Engineer: The target is thioredoxin from the TACK group: MNPDEVGELVRNRDYVVLDCWAPWCAPCHVLGAMLRDLAPKYPEITFARINVQRYPEFQERMEIFGLPTLLAWRKGKLVLRMPGVPDWRTLRSTLDDLVTGE

The starting nanobody, numbered sequentially along its chain, is: QVQLQESGGGLVQAGGSLRLSCAASGTTSSIAIMGWYRQAPGKERELVAGIDNVGGTRYADSVKSRFTISRDNAKNTVYLQMNSLKPEDTAVYYCAALGMWYPPKKYWGQGTQVTVSS

Predicted structure:
């Protein structure tokens, strides 16, 4: 996706999870696979991916230091910045907290 | 709760080096970013360097190439290696940590004085 498409999702969806990645980032592929496997369990969440190597101004604007970084919005507000690849239990609890939190 | 403990400050001659350490304890799994700020007398606190838990870094322009931030994830400790120190680097240096969930909780150390004499 490009930054404008991300903006559209954030404005129009209750929960957005954005996987920020780059082709040189091997751990990014691990997080991407985990999110793909989890996505069916979270129909409330819109899952998207952005290649920040193609969009360095987006990476800078969103203050993404390293990769992978997972960003999440609730009702248009940024609520989570999670660098790294979490273990399975941590990722599930994070997504649970996103959809149940205030 | 997160507690931050700085060490390594002191008096050094211009051109010299210091290494600051900041150990984090408590609920550290909730931290996204750790880093260093500094405050000189009569000035506002400014970002010096930051590092996330995957090793991504950012630096203020005034310290690029002279300072290096690093972390030891096993010890929950960040380091600031300060080389080629100048009198303008004289300040109280504060360790900081920012949480993953927004609005991010901010945790501050008590600060450590760095004084660079000419």
């Amino acid at each position: 996706m490009n930054p404008d498409e991300v903006g559209e999702l954030v404005r129009n969806r209750d929960y957005v999870v954005l996987d920020c990645w780059a082709p040189w980032c091997a751990p990014c592929h691990v997080l991407g696979a985990m999110l793909r496997d989890l996505a069916p369990k979270y129909p409330e969440i819109t899952f998207a991916r952005i290649n920040v190597q193609r969009y360095p101004e987006f990476q800078e604007r969103m203050e993404i230091f390293g990769l992978p970084t997972l960003l999440a919005w609730r009702k248009g507000k940024l609520v989570l910045r999670m660098p790294g690849v979490p273990d399975w239990r941590t990722l599930r609890s994070t997504l649970d907290d996103l959809v149940t939190g205030e | 709760q997160v507690q931050l403990q700085e060490s390594g400050g002191g008096l050094v001659q211009a051109g010299g080096s210091l290494r600051l350490s900041c150990a984090a304890s408590g609920t550290t799994s909730s931290i996204a970013i750790m880093g260093w700020y500094r405050q000189a007398p009569g000035k506002e606190r400014e970002l010096v360097a930051g590092i996330d838990n995957v090793g991504g870094t950012r630096y203020a322009d005034s310290v690029k190439s002279r300072f290096t931030i690093s972390r030891d994830n096993a010890k929950n400790t960040v380091y600031l290696q300060m080389n080629s120190l100048k009198p303008e680097d004289t300040a109280v240096y504060y360790c900081a940590a920012l949480g993953m969930w927004y609005p991010p909780k901010k945790y501050w150390g008590q600060g450590t004085q760095v004084t660079v004499s000419s």

Analyst: All structures and effects on binding here are computed, and none has been measured.

Engineer: What does D52L+Y102E do to the starting design?

Analyst: It ranks far worse, with no reliable pose. The binder's Asp52, in CDR2, hydrogen-bonds to the backbone of target Gly66 and rests against Phe65 and Pro83. Its Tyr102, in CDR3, lies along the target strand at Leu78, Val79 and Leu80 and hydrogen-bonds to Arg81. Leucine cannot make Asp52's side-chain bond, and glutamate puts charge beside hydrophobic residues, so either could be responsible.

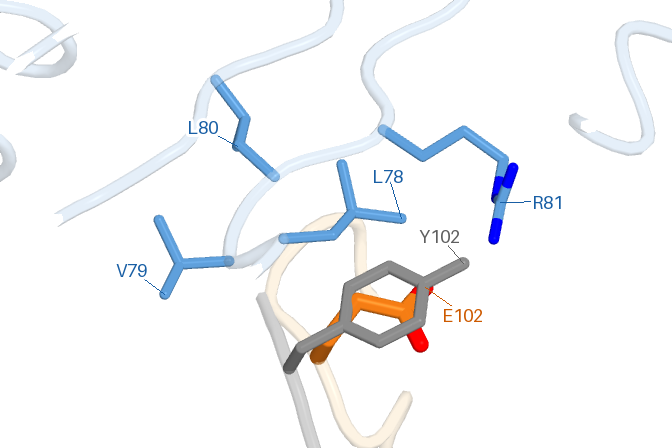
Y102E beside target Leu78 to Arg81, with the old side chain gray, the new one orange and target residues blue. Throughout, dashed lines are the polar contacts of just the one model drawn; only those that persist from model to model count as bonds in the text.

Engineer: How about I33W+M100Y?

Analyst: That is a large predicted loss, and the binder's placement becomes uncertain. Ile33 in CDR1 sits against target Phe65, while Met100 in CDR3 touches target Met82 and pairs its backbone with Arg81. Two bulky rings may crowd these close contacts.

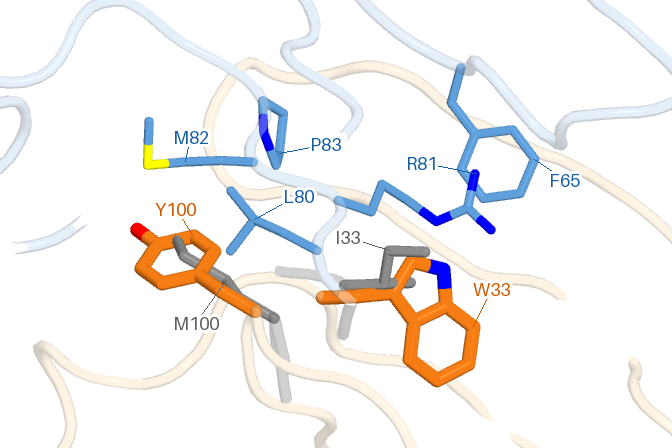
I33W+M100Y near target Phe65 and Leu80 to Pro83.

Engineer: And I33V+R58N?

Analyst: It is predicted to bind much more weakly, without a dependable pose. Valine offers target Phe65 less surface than isoleucine. Arg58 in CDR2 reaches the backbone of target Gln59 and leans on Glu63 and Phe65, a span that asparagine is probably too short to cover.

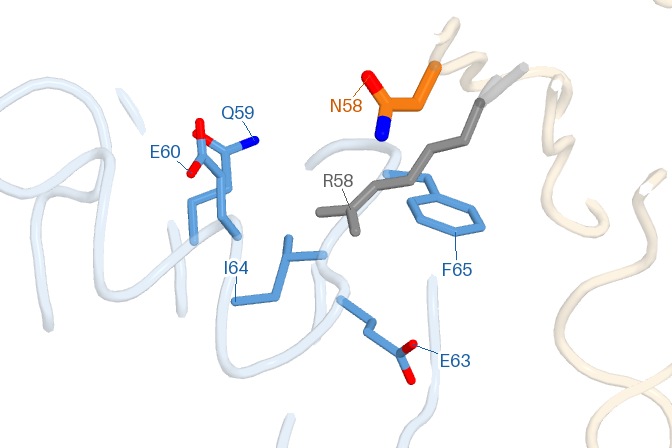
R58N with target Gln59, Glu60 and Glu63 to Phe65.

Engineer: What comes of M100L+W101F?

Analyst: A large predicted loss, with no clear docking. The binder's Trp101 bridges target Val79 and Leu80 on the strand and Thr94, Asp97 and Leu98 on a helix. Phenylalanine may be too small to fill that space, though branched leucine at 100 could also fit poorly.

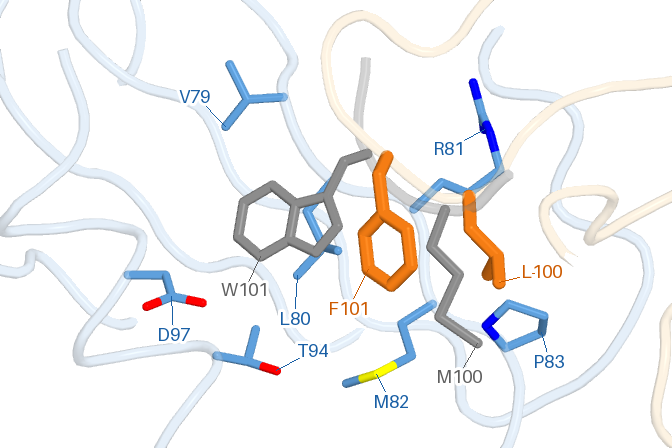
M100L+W101F among target Val79 to Pro83, Thr94 and Asp97.

Engineer: What about I51F+W101I?

Analyst: This design ranks far below the incumbent, still the starting sequence, and has no trustworthy pose. Isoleucine stays hydrophobic but lacks Trp101's broad, flat face. Ile51 only grazes target Phe65, so a ring there might instead disturb the binder's own CDR2.

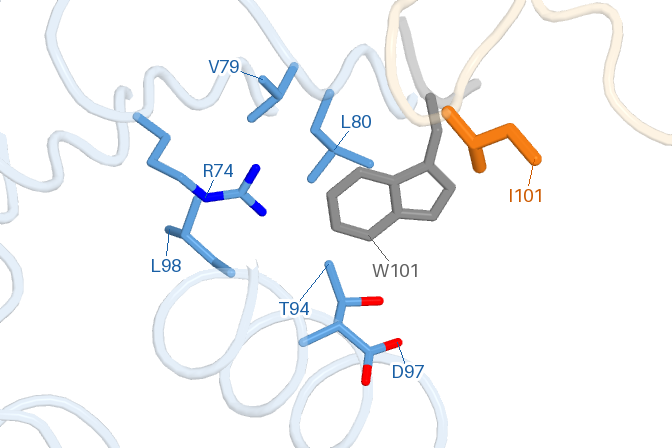
W101I with target Arg74, Val79, Leu80, Thr94, Asp97 and Leu98.

Engineer: How does I51Y+G56D fare?

Analyst: Predicted binding is far weaker, and the complex is poorly defined. Both original CDR2 residues skim target Phe65, and Gly56 also brushes Gly66. Aspartate adds charge and restricts the backbone where glycine may help the loop turn, but the tyrosine could contribute too.

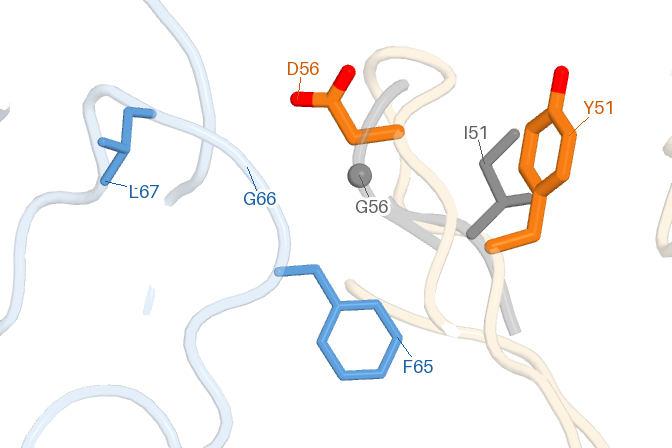
I51Y+G56D beside target Phe65, Gly66 and Leu67.

Engineer: Suppose it is I51Y+Y102F?

Analyst: It ranks much worse, although it has a pose. Tyr51 still only grazes target Phe65. Phe102 keeps the strand contacts and the backbone pairing with target Val79, but it rests on Arg81 without the hydrogen bond. Elsewhere, binder Met100 gains target Leu80 and binder Arg58 loses Glu63. The missing hydroxyl is a plausible cost, though not isolated.

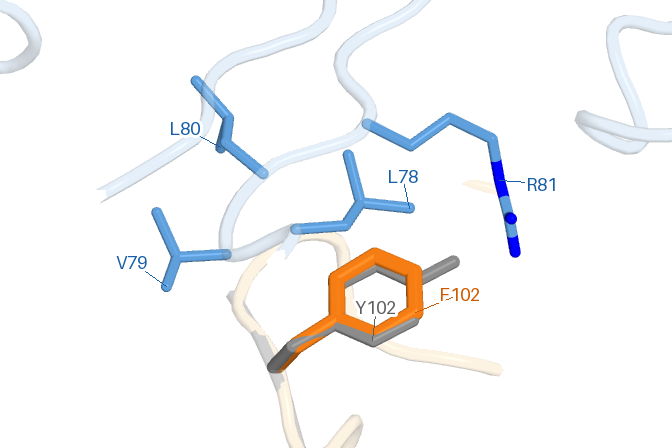
Y102F along target Leu78 to Arg81.

Engineer: What happens with D52V+T57L?

Analyst: Another large predicted loss, with no convincing placement. Valine, like leucine earlier, cannot supply Asp52's hydrogen bond to target Gly66. Thr57 makes only glancing contact with target Phe65, so the aspartate is the likelier explanation, but both change together.

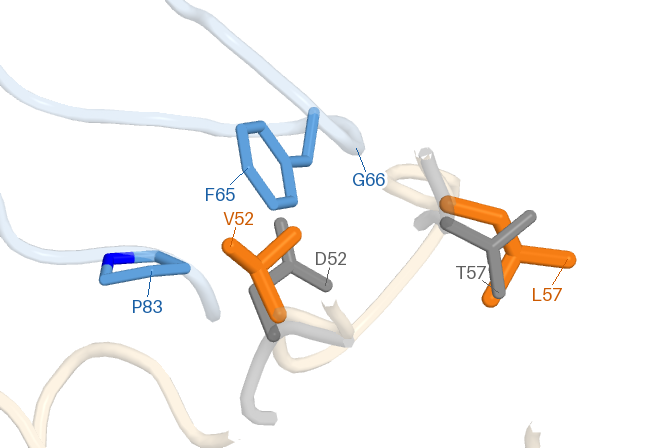
D52V+T57L laid onto the earlier design's pose, near target Phe65, Gly66 and Pro83.

Engineer: And M34T+N53S?

Analyst: It ranks better and becomes the incumbent. Ser53 in CDR2 keeps Asn53's hydrogen bond to the backbone of target Pro83 while no longer pressing against that residue. Position 34 in CDR1 has no lasting target contact either way. A smaller polar group may fit more easily, or Thr34 may act within the binder; the contacts don't settle it.

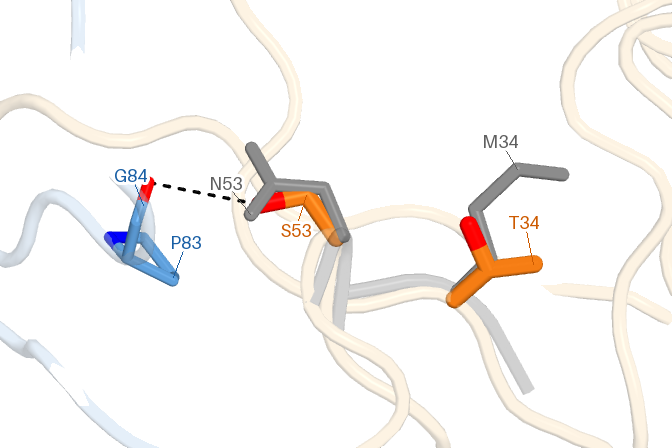
M34T+N53S with target Pro83 and Gly84.

Engineer: From there, what does S53N+G56S do?

Analyst: It is predicted to bind far more weakly, and its pose is unreliable. Asparagine bonded to target Pro83 in the starting design, so suspicion falls on losing the binder's Gly56, next to target Phe65 and Gly66. That fits the aspartate result, though neither design changes the glycine alone.

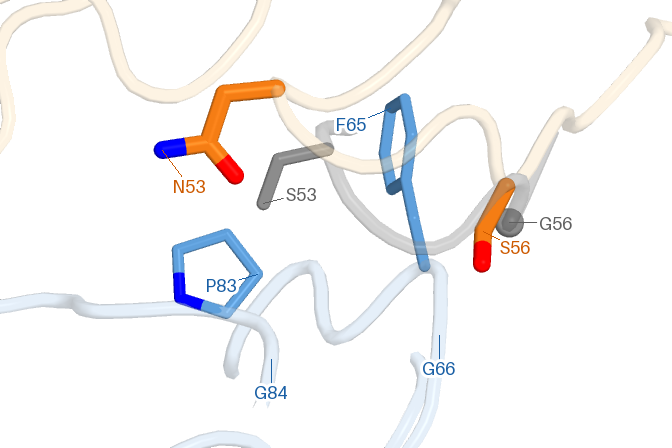
S53N+G56S near target Phe65, Gly66, Pro83 and Gly84.

Engineer: How about G50I+Y102Q?

Analyst: The predicted loss is large. Ile50 in CDR2 now presses on target Phe65, which glycine hardly reached, while binder Arg58 loses Glu63. Gln102 retains the strand contacts and the backbone bond to target Val79, but not the bond to Arg81. Crowding at Phe65 or losing the tyrosine could explain it.

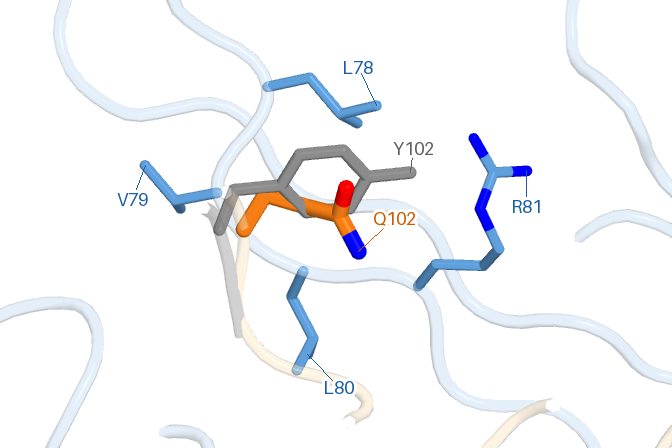
Y102Q along target Leu78 to Arg81.

Engineer: Where does I33L+S53G land?

Analyst: Far below the incumbent in rank. Leu33 still meets target Phe65, but Gly53 loses the hydrogen bond to target Pro83 and scarcely reaches it. That bond may matter in this design, or glycine may loosen the loop, and leucine's different shape remains a possible cause.

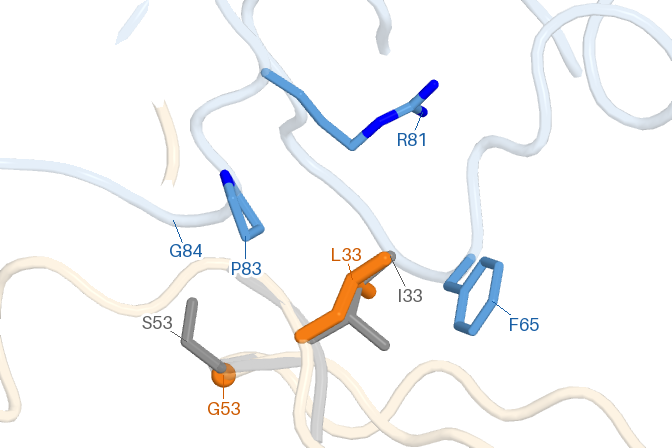
I33L+S53G with target Phe65, Arg81, Pro83 and Gly84.

Engineer: What about V54A+M100G?

Analyst: That is a predicted gain, and it is the new incumbent, keeping Thr34 and Ser53. Ala54 in CDR2 stays on target Pro83 but gives up Gly66 and Leu67. Gly100 sheds contact with target Leu80 and Met82 while preserving the backbone pairing with Arg81.

The binder's Ala32 and Ile33 now reach target Arg81, and its framework Tyr37 hydrogen-bonds to Glu63. Meanwhile Asp52 leaves target Phe65, Arg58 leaves Glu63, and Ser53 loses its bond to Pro83, so that bond is not indispensable. Less bulk may let the binder settle differently, but neither mutation can take the credit alone.

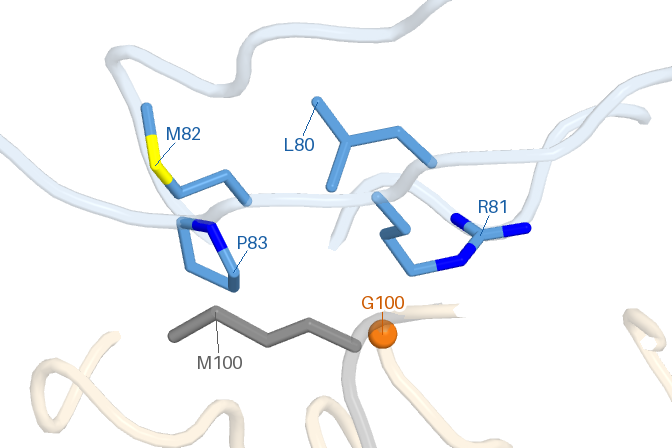
M100G beside target Leu80 to Pro83.

Engineer: On that background, what does I33N+W101T give?

Analyst: Much weaker predicted binding, in a different pose. Asn33 stays against target Arg81 but trades Phe65 for a hydrogen bond to Glu63. Thr101 loses the whole patch between strand and helix and merely brushes target Gly76. Removing both hydrophobic side chains probably takes away what holds the binder in position.

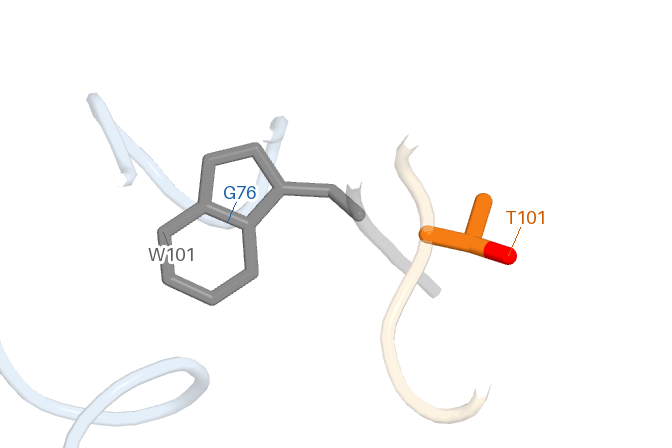
W101T near target Gly76, with the old binder laid onto the new pose.

Engineer: And A32F+L98F?

Analyst: It ranks far worse. Phe32 in CDR1 adds target Met82 to alanine's contacts with Arg81 and Pro83. The binder's Phe98 in CDR3 meets target Arg81 as its leucine did, and Tyr102 picks up target Leu80. The added contacts don't explain the loss, though the rings may strain a tight fit.

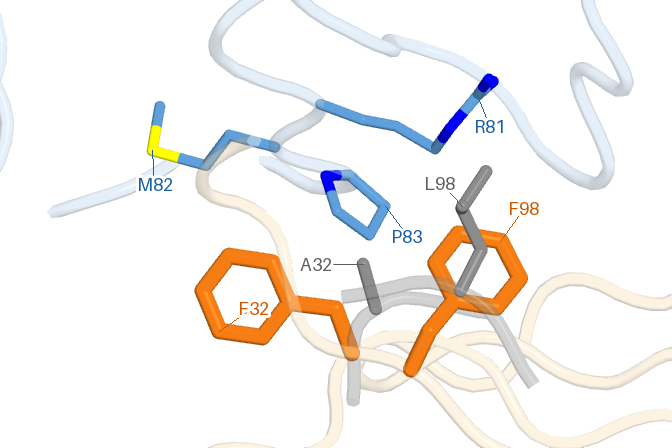
A32F+L98F with target Arg81, Met82 and Pro83.

Engineer: What does G100Y+Y102F do?

Analyst: It brings a large predicted loss. Tyr100 keeps the backbone pairing with target Arg81 and adds Met82 and Pro83, but the binder's Ala32 and Leu98 lose Arg81. In the incumbent, Tyr102 touches target Val79 and Arg74 and hydrogen-bonds to the latter. Phe102 instead lies along Leu78 to Arg81, with a backbone bond to Val79. Bulk at 100 may undo the earlier settling, and the lost hydroxyl may add to the cost.

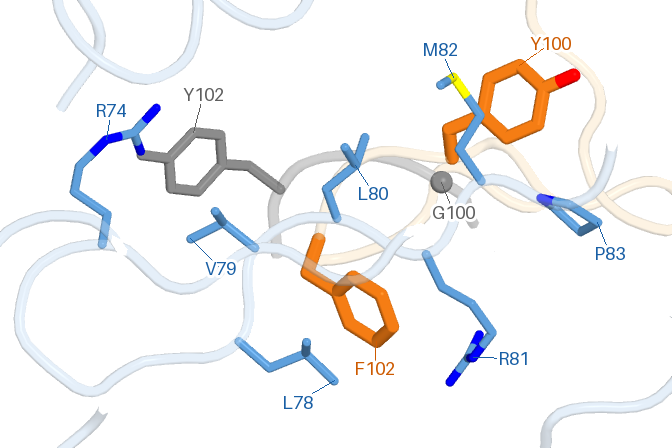
G100Y+Y102F with target Arg74 and Leu78 to Pro83.

Engineer: Which design is best overall?

Analyst: The one carrying M34T+N53S+V54A+M100G, which ranks far better than the start and has a confidently predicted interface: QVQLQESGGGLVQAGGSLRLSCAASGTTSSIAITGWYRQAPGKERELVAGIDSAGGTRYADSVKSRFTISRDNAKNTVYLQMNSLKPEDTAVYYCAALGGWYPPKKYWGQGTQVTVSS

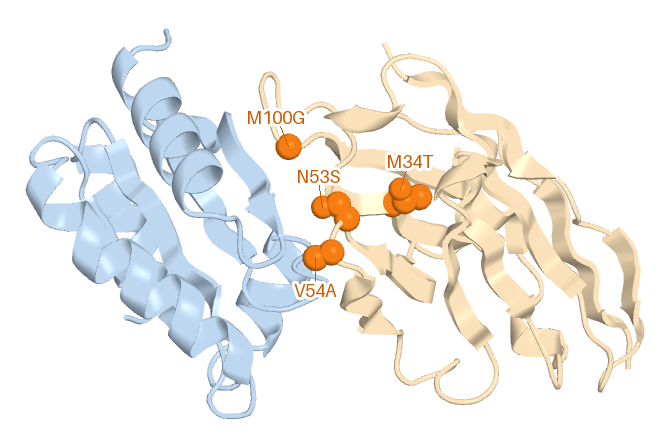
The final complex, with the target pale blue, the binder pale orange and side chains that differ from the start as orange spheres.

Engineer: So what does this target want from a binder?

Analyst: The predictions favor a CDR3 lying close against the target's strand. Glycine at 100 pairs its backbone with Arg81, a broad tryptophan at 101 spans Val79, Leu80 and the neighbouring helix, and tyrosine at 102 offers a ring and a hydrogen bond to Arg74. The binder's Ala32, Ile33 and Leu98 gather around target Arg81.

At the target's loop, Phe65 takes nonpolar contact from binder Ile33, Leu47 and the long Arg58, which also hydrogen-bonds to Gln59. Polar partners complete the fit: binder Asp52 for the Gly66 backbone, and Tyr37 and a Lys106 salt bridge for Glu63. Near target Pro83, the predictions prefer small residues such as Ser53 and Ala54.

They disfavor rings at binder positions 32, 33, 51, 98 and 100, shrinking Trp101, removing Tyr102's hydroxyl, making 52 hydrophobic, shortening Arg58, and replacing Gly50 or Gly56. Every mutation comes paired with another, so these are trends, but both predicted gains come with smaller side chains, while added contacts alone guarantee nothing.